Interviewer: The starting design is a 72-residue minibinder against a DUF2911 domain-containing protein from Bacteroidota.

Target: MYKFLFTLLTISLFSIGSLSAQENRAPSPSAKLVQKVGLTDVTIEYSRPGVKGRTIFAADGLVPFGKKWRTGANSATKITFSDAVTIGGTELAAGSYAILTTPGAKSWDVHFFPYESTRWTPYSSAEPTLTIQAMPKMLPNTVESFLITVDNLKDYSADIIMRWEKTVVSFPITVK

Starting design: QQELLNAFFQKYPDMEERFFREFLRRYAAANGEAAANALLREYEFGVEFDPKVLEQFEQFMLRKAQEYLRQQ

A model of the two together, with the target as the first chain:
């Protein structure tokens, strides 16, 4: 019993990219932000994984291009709007959504799902209520801990900005 | 089935990882160590599984959750 599971974990330990599960490292820390955009509160709750000297976004990276990614760590990344918002020309009703992404070299897909579970896995096979595209840009320095911010504030709009490794993607939201 | 799993893991949030590790042992026995290490990496980084593997894992979790509830 112990041998089978620890054999798999031991093999993972010899694989540089798989050390996290067996070394009693602290989990990726949680974060919560609340940002007013117009009269709407935007709340984002997620966990912040670290790069830790690994290759993340690449064709052969730990988050390979073309596959849906939890867009965080631990529980599914949750965005909550206190009122309806418009993203990519589509209105999303007030409420909570899970965010998964599909990283790509030229474009990222950003997927929104009604929030029904803290687990990320059911969303990976679900039909999103909205998918938009965001163009990745290269950062000059590595962002070690995955970071989501709400910035470029205007009277009735803002950008949701995601940064990790040397990648930034962003998309605007509009409120009424 | 998703509603039962959602309710179960809301009450017992630590149990998903335990069920995954049990599933992974069976997966390694059936598919070999290299396939199991790849699946573990996908789980740890939150990268989508092959759809057939996800279905197998969800059915496994459903059975394990039902067994756990009978033991209560």
């Amino acid at each position: 019993m112990y041998k089978f599971l620890f054999t798999l974990l031991t093999i993972s330990l010899f694989s540089i990219g798989s050390l996290s599960a067996q070394e009693n490292r602290a989990p990726s820390p949680s974060a919560k932000l609340v940002q007013k955009v117009g009269l709407t509160d935007v709340t984002i709750e997620y966990s912040r994984p670290g790069v830790k000297g690994r290759t993340i976004f690449a064709a052969d990276g730990l988050v390979p291009f073309g596959k849906k990614w939890r867009t965080g760590a631990n529980s599914a990344t949750k965005i909550t709007f206190s009122d309806a918002v418009t993203i990519g020309g589509t209105e999303l009703a007030a409420g909570s959504y899970a965010i998964l992404t599909t990283p790509g070299a030229k474009s990222w897909d950003v997927h929104f799902f009604p929030y029904e579970s803290t687990r990320w896995t059911p969303y990976s096979s679900a039909e999103p209520t909205l998918t938009i595209q965001a163009m990745p840009k290269m950062l000059p320095n590595t962002v070690e801990s995955f970071l989501i911010t709400v910035d470029n504030l205007k009277d009735y709009s803002a950008d949701i900005i995601m940064r990790w490794e040397k990648t930034v993607v962003s998309f605007p939201i509009t409120v009424k | 089935q998703q509603e039962l799993l959602n309710a179960f893991f809301q009450k017992y949030p630590d149990m998903e990882e335990r069920f995954f590790r049990e599933f992974l042992r069976r997966y390694a026995a059936a598919n070999g160590e290299a396939a199991a290490n790849a699946l573990l990496r996908e789980y740890e980084f939150g990268v989508e599984f092959d759809p057939k593997v996800l279905e197998q894992f969800e059915q496994f979790m459903l059975r394990k959750a039902q067994e756990y509830l009978r033991q209560q």

How does it sit?

Designer: All structures and outcomes here come from computation, not measurement. Binder residues 44 to 48, running from helix 3 into a loop, make backbone hydrogen bonds with target K68, W69 and R70. Binder V47 rests against target V63, P64 and K67, while helices 1 and 2 meet target R119.

Interviewer: Each step changes the parent, the best binder so far. What does V47Q/L54M do?

Designer: Predicted affinity is far lower. Q47 loses valine's packing, although M54 in helix 4 gains contact with target W120 and T121. A polar amide may suit the valine's site poorly, but neither change is isolated.

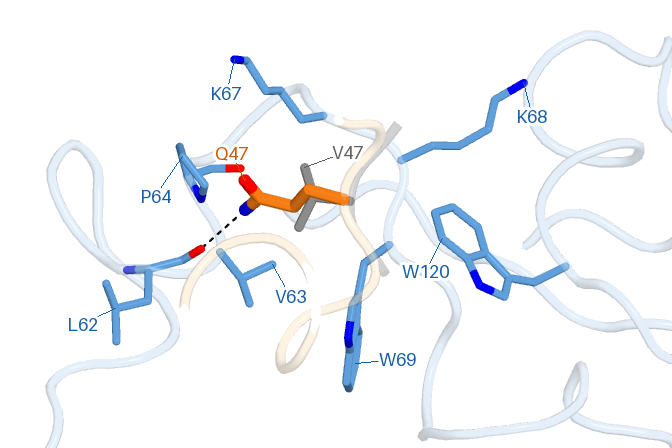
V47Q near target V63, P64 and K67, with the old side chain gray, the new orange and target residues blue. In every panel, a dashed line is a polar contact in that particular model; a bond that most other predictions lack is treated as absent in the text.

Interviewer: And A36D/F45Y?

Designer: It lowers predicted affinity. Y45 keeps the packing against target R54 and L62 and adds a hydrogen bond to R54. In the same helix, D36 loses alanine's contact with target L8, perhaps because a charge suits leucine poorly.

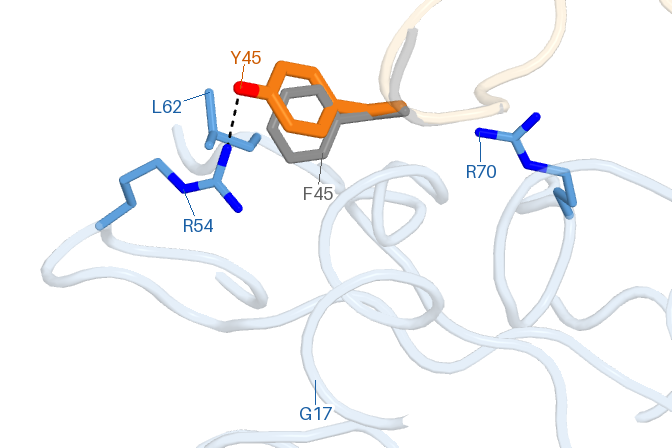
F45Y beside target R54 and L62.

Interviewer: What about A28K/Y43I?

Designer: Predicted affinity is much lower, and no reliable complex emerges. A28 only grazes target L8 in the parent, as Y43 does target R70 and W120, so contacts don't explain it.

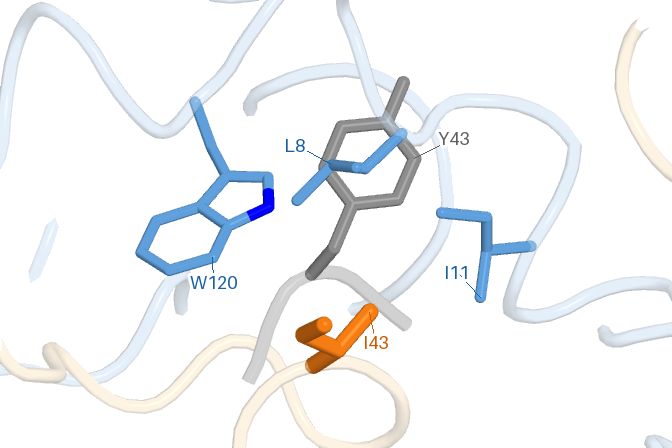
Y43I with target L8, I11 and W120.

Interviewer: What comes of E44S/F45H?

Designer: Higher predicted affinity, making this the parent. Both positions keep their backbone bonds to target R70 and W69. H45 retains target L62 but leaves R54, and the binder shifts, bringing its R21 against target I16. Either change could be responsible.

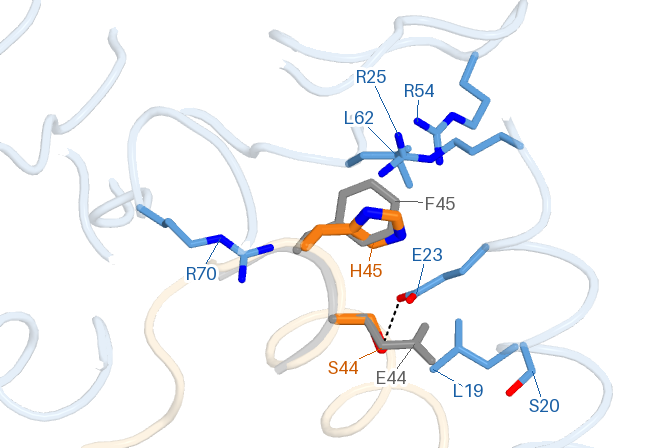
E44S/F45H near target R54, L62 and R70.

Interviewer: How does F57Y/Q71S fare?

Designer: Predicted affinity falls steeply, with no dependable placement. Neither helix 4 position has a steady target contact in the parent, so the cause is unclear.

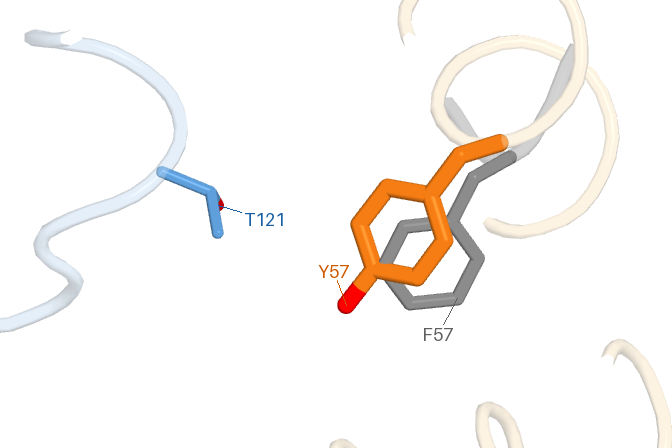
F57Y near target T121, with the variant laid onto the parent's pose.

Interviewer: And A28L/V47A?

Designer: Far lower predicted affinity. Position 28 has no steady contact either way, while A47 loses the packing against target V63, P64 and K67. Together with glutamine's result, this suggests the site favors valine's branched, nonpolar shape.

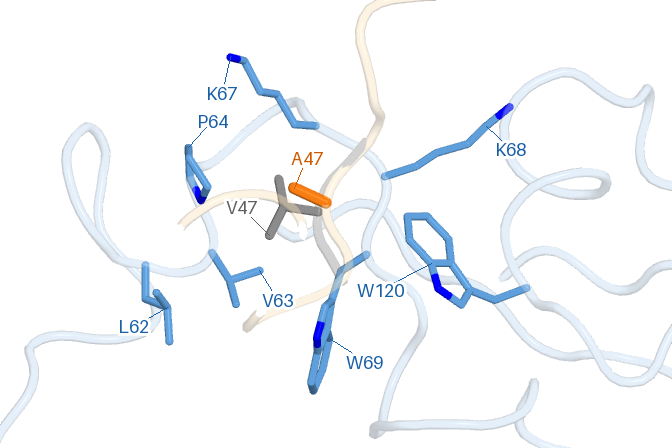
V47A beside target V63, P64 and K67.

Interviewer: What happens with L40Y/E48V?

Designer: Predicted affinity drops sharply. Y40 in helix 3 loses leucine's contact with target L19. V48 keeps the backbone pairing with target K68 but loses another hydrogen bond there and the K67 contact. Binder F49 also leaves target W120, so several losses may contribute.

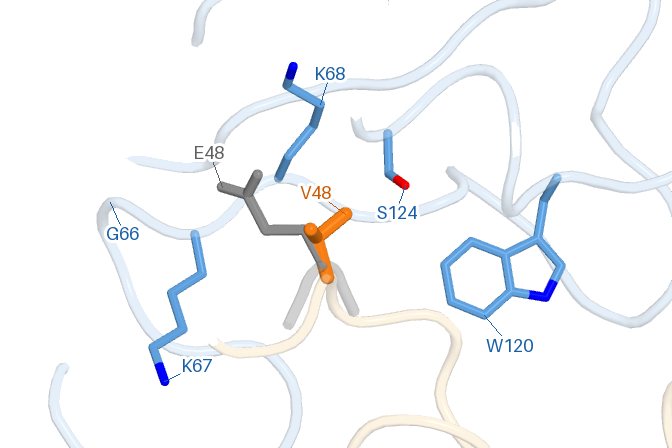
E48V with target K67, K68 and S124.

Interviewer: And R21W/M61E?

Designer: The pair has much lower predicted affinity. E61 in helix 4 forms a salt bridge with target R119, which methionine only brushes. However, position 21 in helix 2 loses target I16, and binder Q2 and E16 lose contacts with R119, possibly outweighing the bridge.

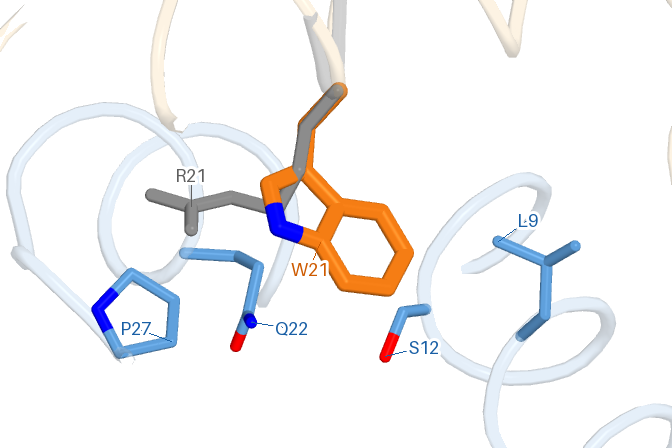
R21W near target S12 and Q22, with the parent laid onto the new pose.

Interviewer: What does E33D/R41H do in helix 3?

Designer: Predicted affinity is about the same, so the parent stays. Position 33 has no steady contact either way. Position 41 trades a hydrogen bond to target G61's backbone for one to L62's, plus packing, apparently an even exchange.

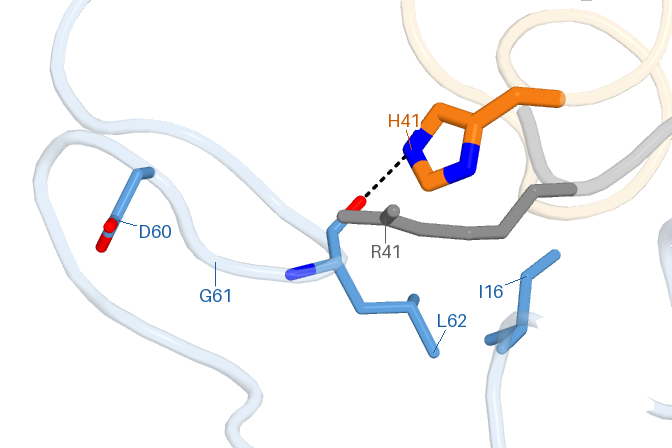
R41H beside target G61 and L62.

Interviewer: And E33I/E58P?

Designer: Predicted affinity is far lower, and the binder's placement is uncertain. There is little contact to lose, just E58 grazing target P122. Proline lacks a backbone amide hydrogen and may disrupt helix 4.

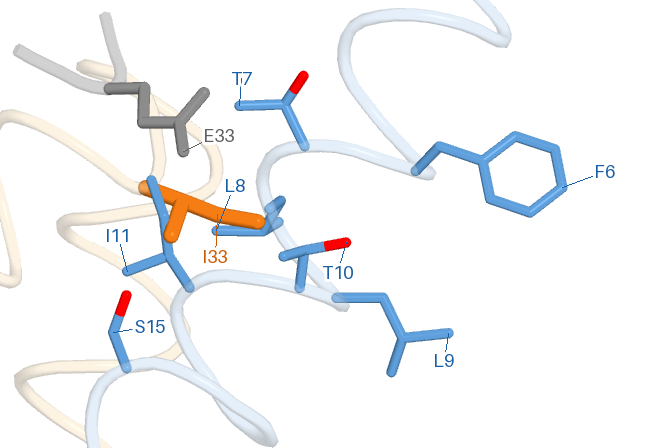
E33I near target L8 and I11, with the variant laid onto the parent's pose.

Interviewer: What about E33N/H45F?

Designer: Predicted affinity hardly moves, and neither change is kept. N33 gains target F4 and L8, while F45 regains target R54. This hints that histidine is not essential to the earlier gain, though N33 clouds the comparison.

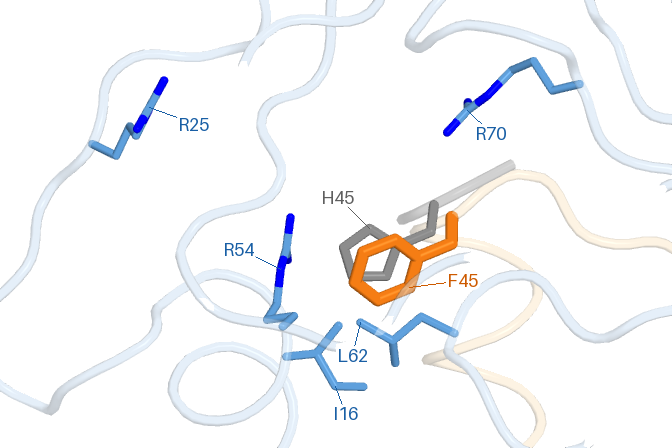
H45F beside target R54 and L62.

Interviewer: How about L5I/G46A?

Designer: Much lower predicted affinity, without a trustworthy complex. In the parent, L5 only brushes target R119, whereas G46 pairs backbone to backbone with target R70. The loop may need glycine's small size or unusual backbone angles.

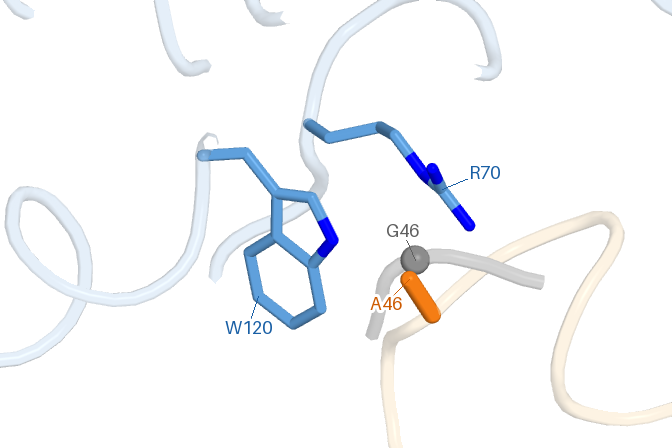
G46A near target R70 and W120.

Interviewer: And A36M/E58K?

Designer: Predicted affinity ends up far lower, with no convincing pose. The parent's A36 has no steady contact and its E58 merely skims target P122, leaving the result unexplained.

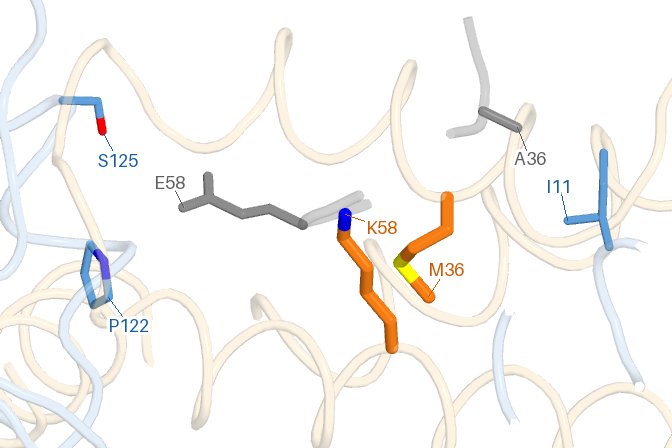
A36M/E58K with target I11, P122 and S125, the variant laid onto the parent's pose.

Interviewer: What does L5A/E42N do?

Designer: Predicted affinity is far higher, and this becomes the parent. A5 loses a faint contact with target R119, and N42 gives up the salt bridge to target K67. The binder shifts, with its N6, Q10 and L54 gaining packing against target E116, T118 and S125 respectively. That reseating may explain the gain, though neither change can be credited alone.

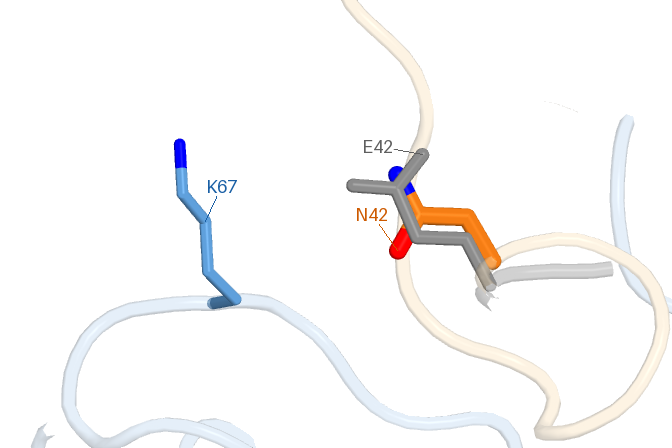
E42N beside target K67.

Interviewer: And E48A/F57Y?

Designer: Predicted affinity is essentially unchanged, so the parent stays. A48 loses target K67 but keeps the backbone pairing with K68, suggesting glutamate is dispensable here. Either ring at 57 rests on target T121, so tyrosine is tolerated in this setting.

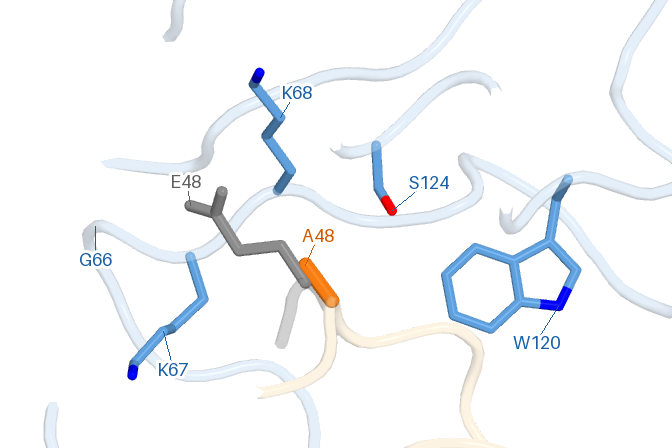
E48A near target K67 and K68.

Interviewer: What about F9S/Q10N in helix 1?

Designer: It sends predicted affinity far lower. S9 still contacts target R119 and adds a hydrogen bond, while N10 swaps packing against target T118 for a bond to its backbone. Binder F57 and E58 lose their packing against target T121 and P122. The new polar bonds seem a poor substitute.

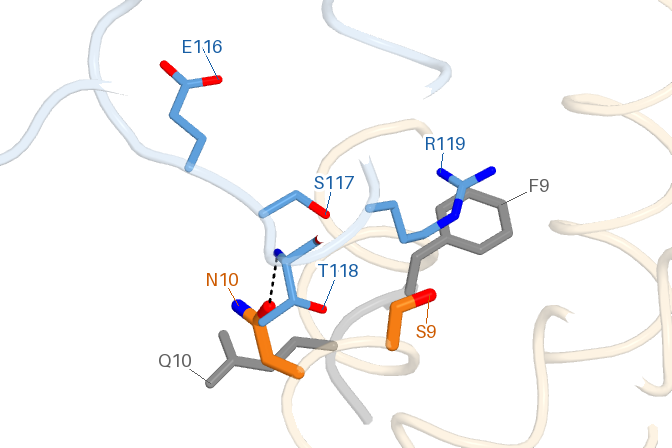
F9S/Q10N beside target T118 and R119.

Interviewer: And Y43N/H45M?

Designer: Predicted affinity holds level, and the parent is retained. Position 43 remains at the fringe of target R70 and W120. M45 preserves the contact with target L62 and the backbone bond to W69, so a ring appears unnecessary.

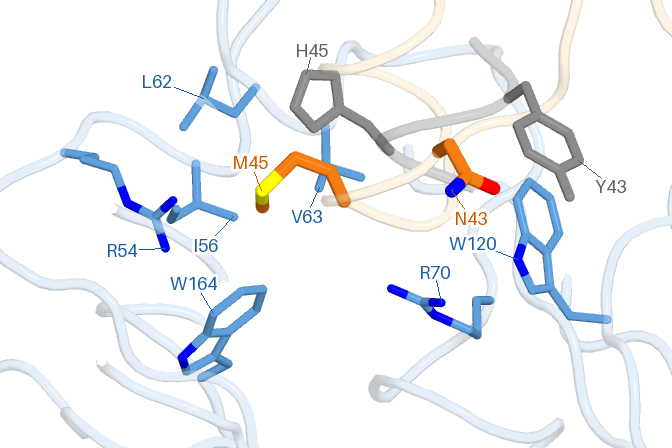
Y43N/H45M with target L62, R70 and W120.

Interviewer: Which design is best overall?

Designer: The one carrying L5A/E42N/E44S/F45H, with a confidently modelled interface and far higher predicted affinity than the start.

Final design: QQELANAFFQKYPDMEERFFREFLRRYAAANGEAAANALLRNYSHGVEFDPKVLEQFEQFMLRKAQEYLRQQ

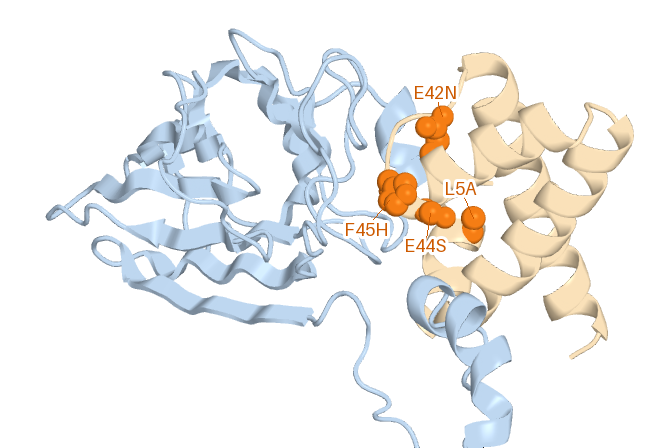
The final complex, with the target pale blue, the binder pale orange and side chains that differ from the start as orange spheres.

Interviewer: What does this target want from a binder?

Designer: The predictions favor a backbone at binder positions 44 to 48 that hydrogen-bonds to target K68, W69 and R70, with glycine at 46 and valine at 47. Position 45 takes histidine, phenylalanine or methionine against target L62.

They also favor broad coverage of target E116 to S125. Binder N6 and Q10 bring amides to target E116 through T118, while binder F9, E16 and M61 flank target R119 and E58 forms a salt bridge with it. Nonpolar binder F49, L54 and F57 gather around target T121. Alanine at 5 with asparagine at 42 is favored as a pair, as is serine at 44 with histidine at 45.

Because the changes come in pairs, the cautions are inferences: avoid enlarging G46, making V47 smaller or polar, putting proline in helix 4, or trading the packing at 9 and 10 for hydrogen bonds.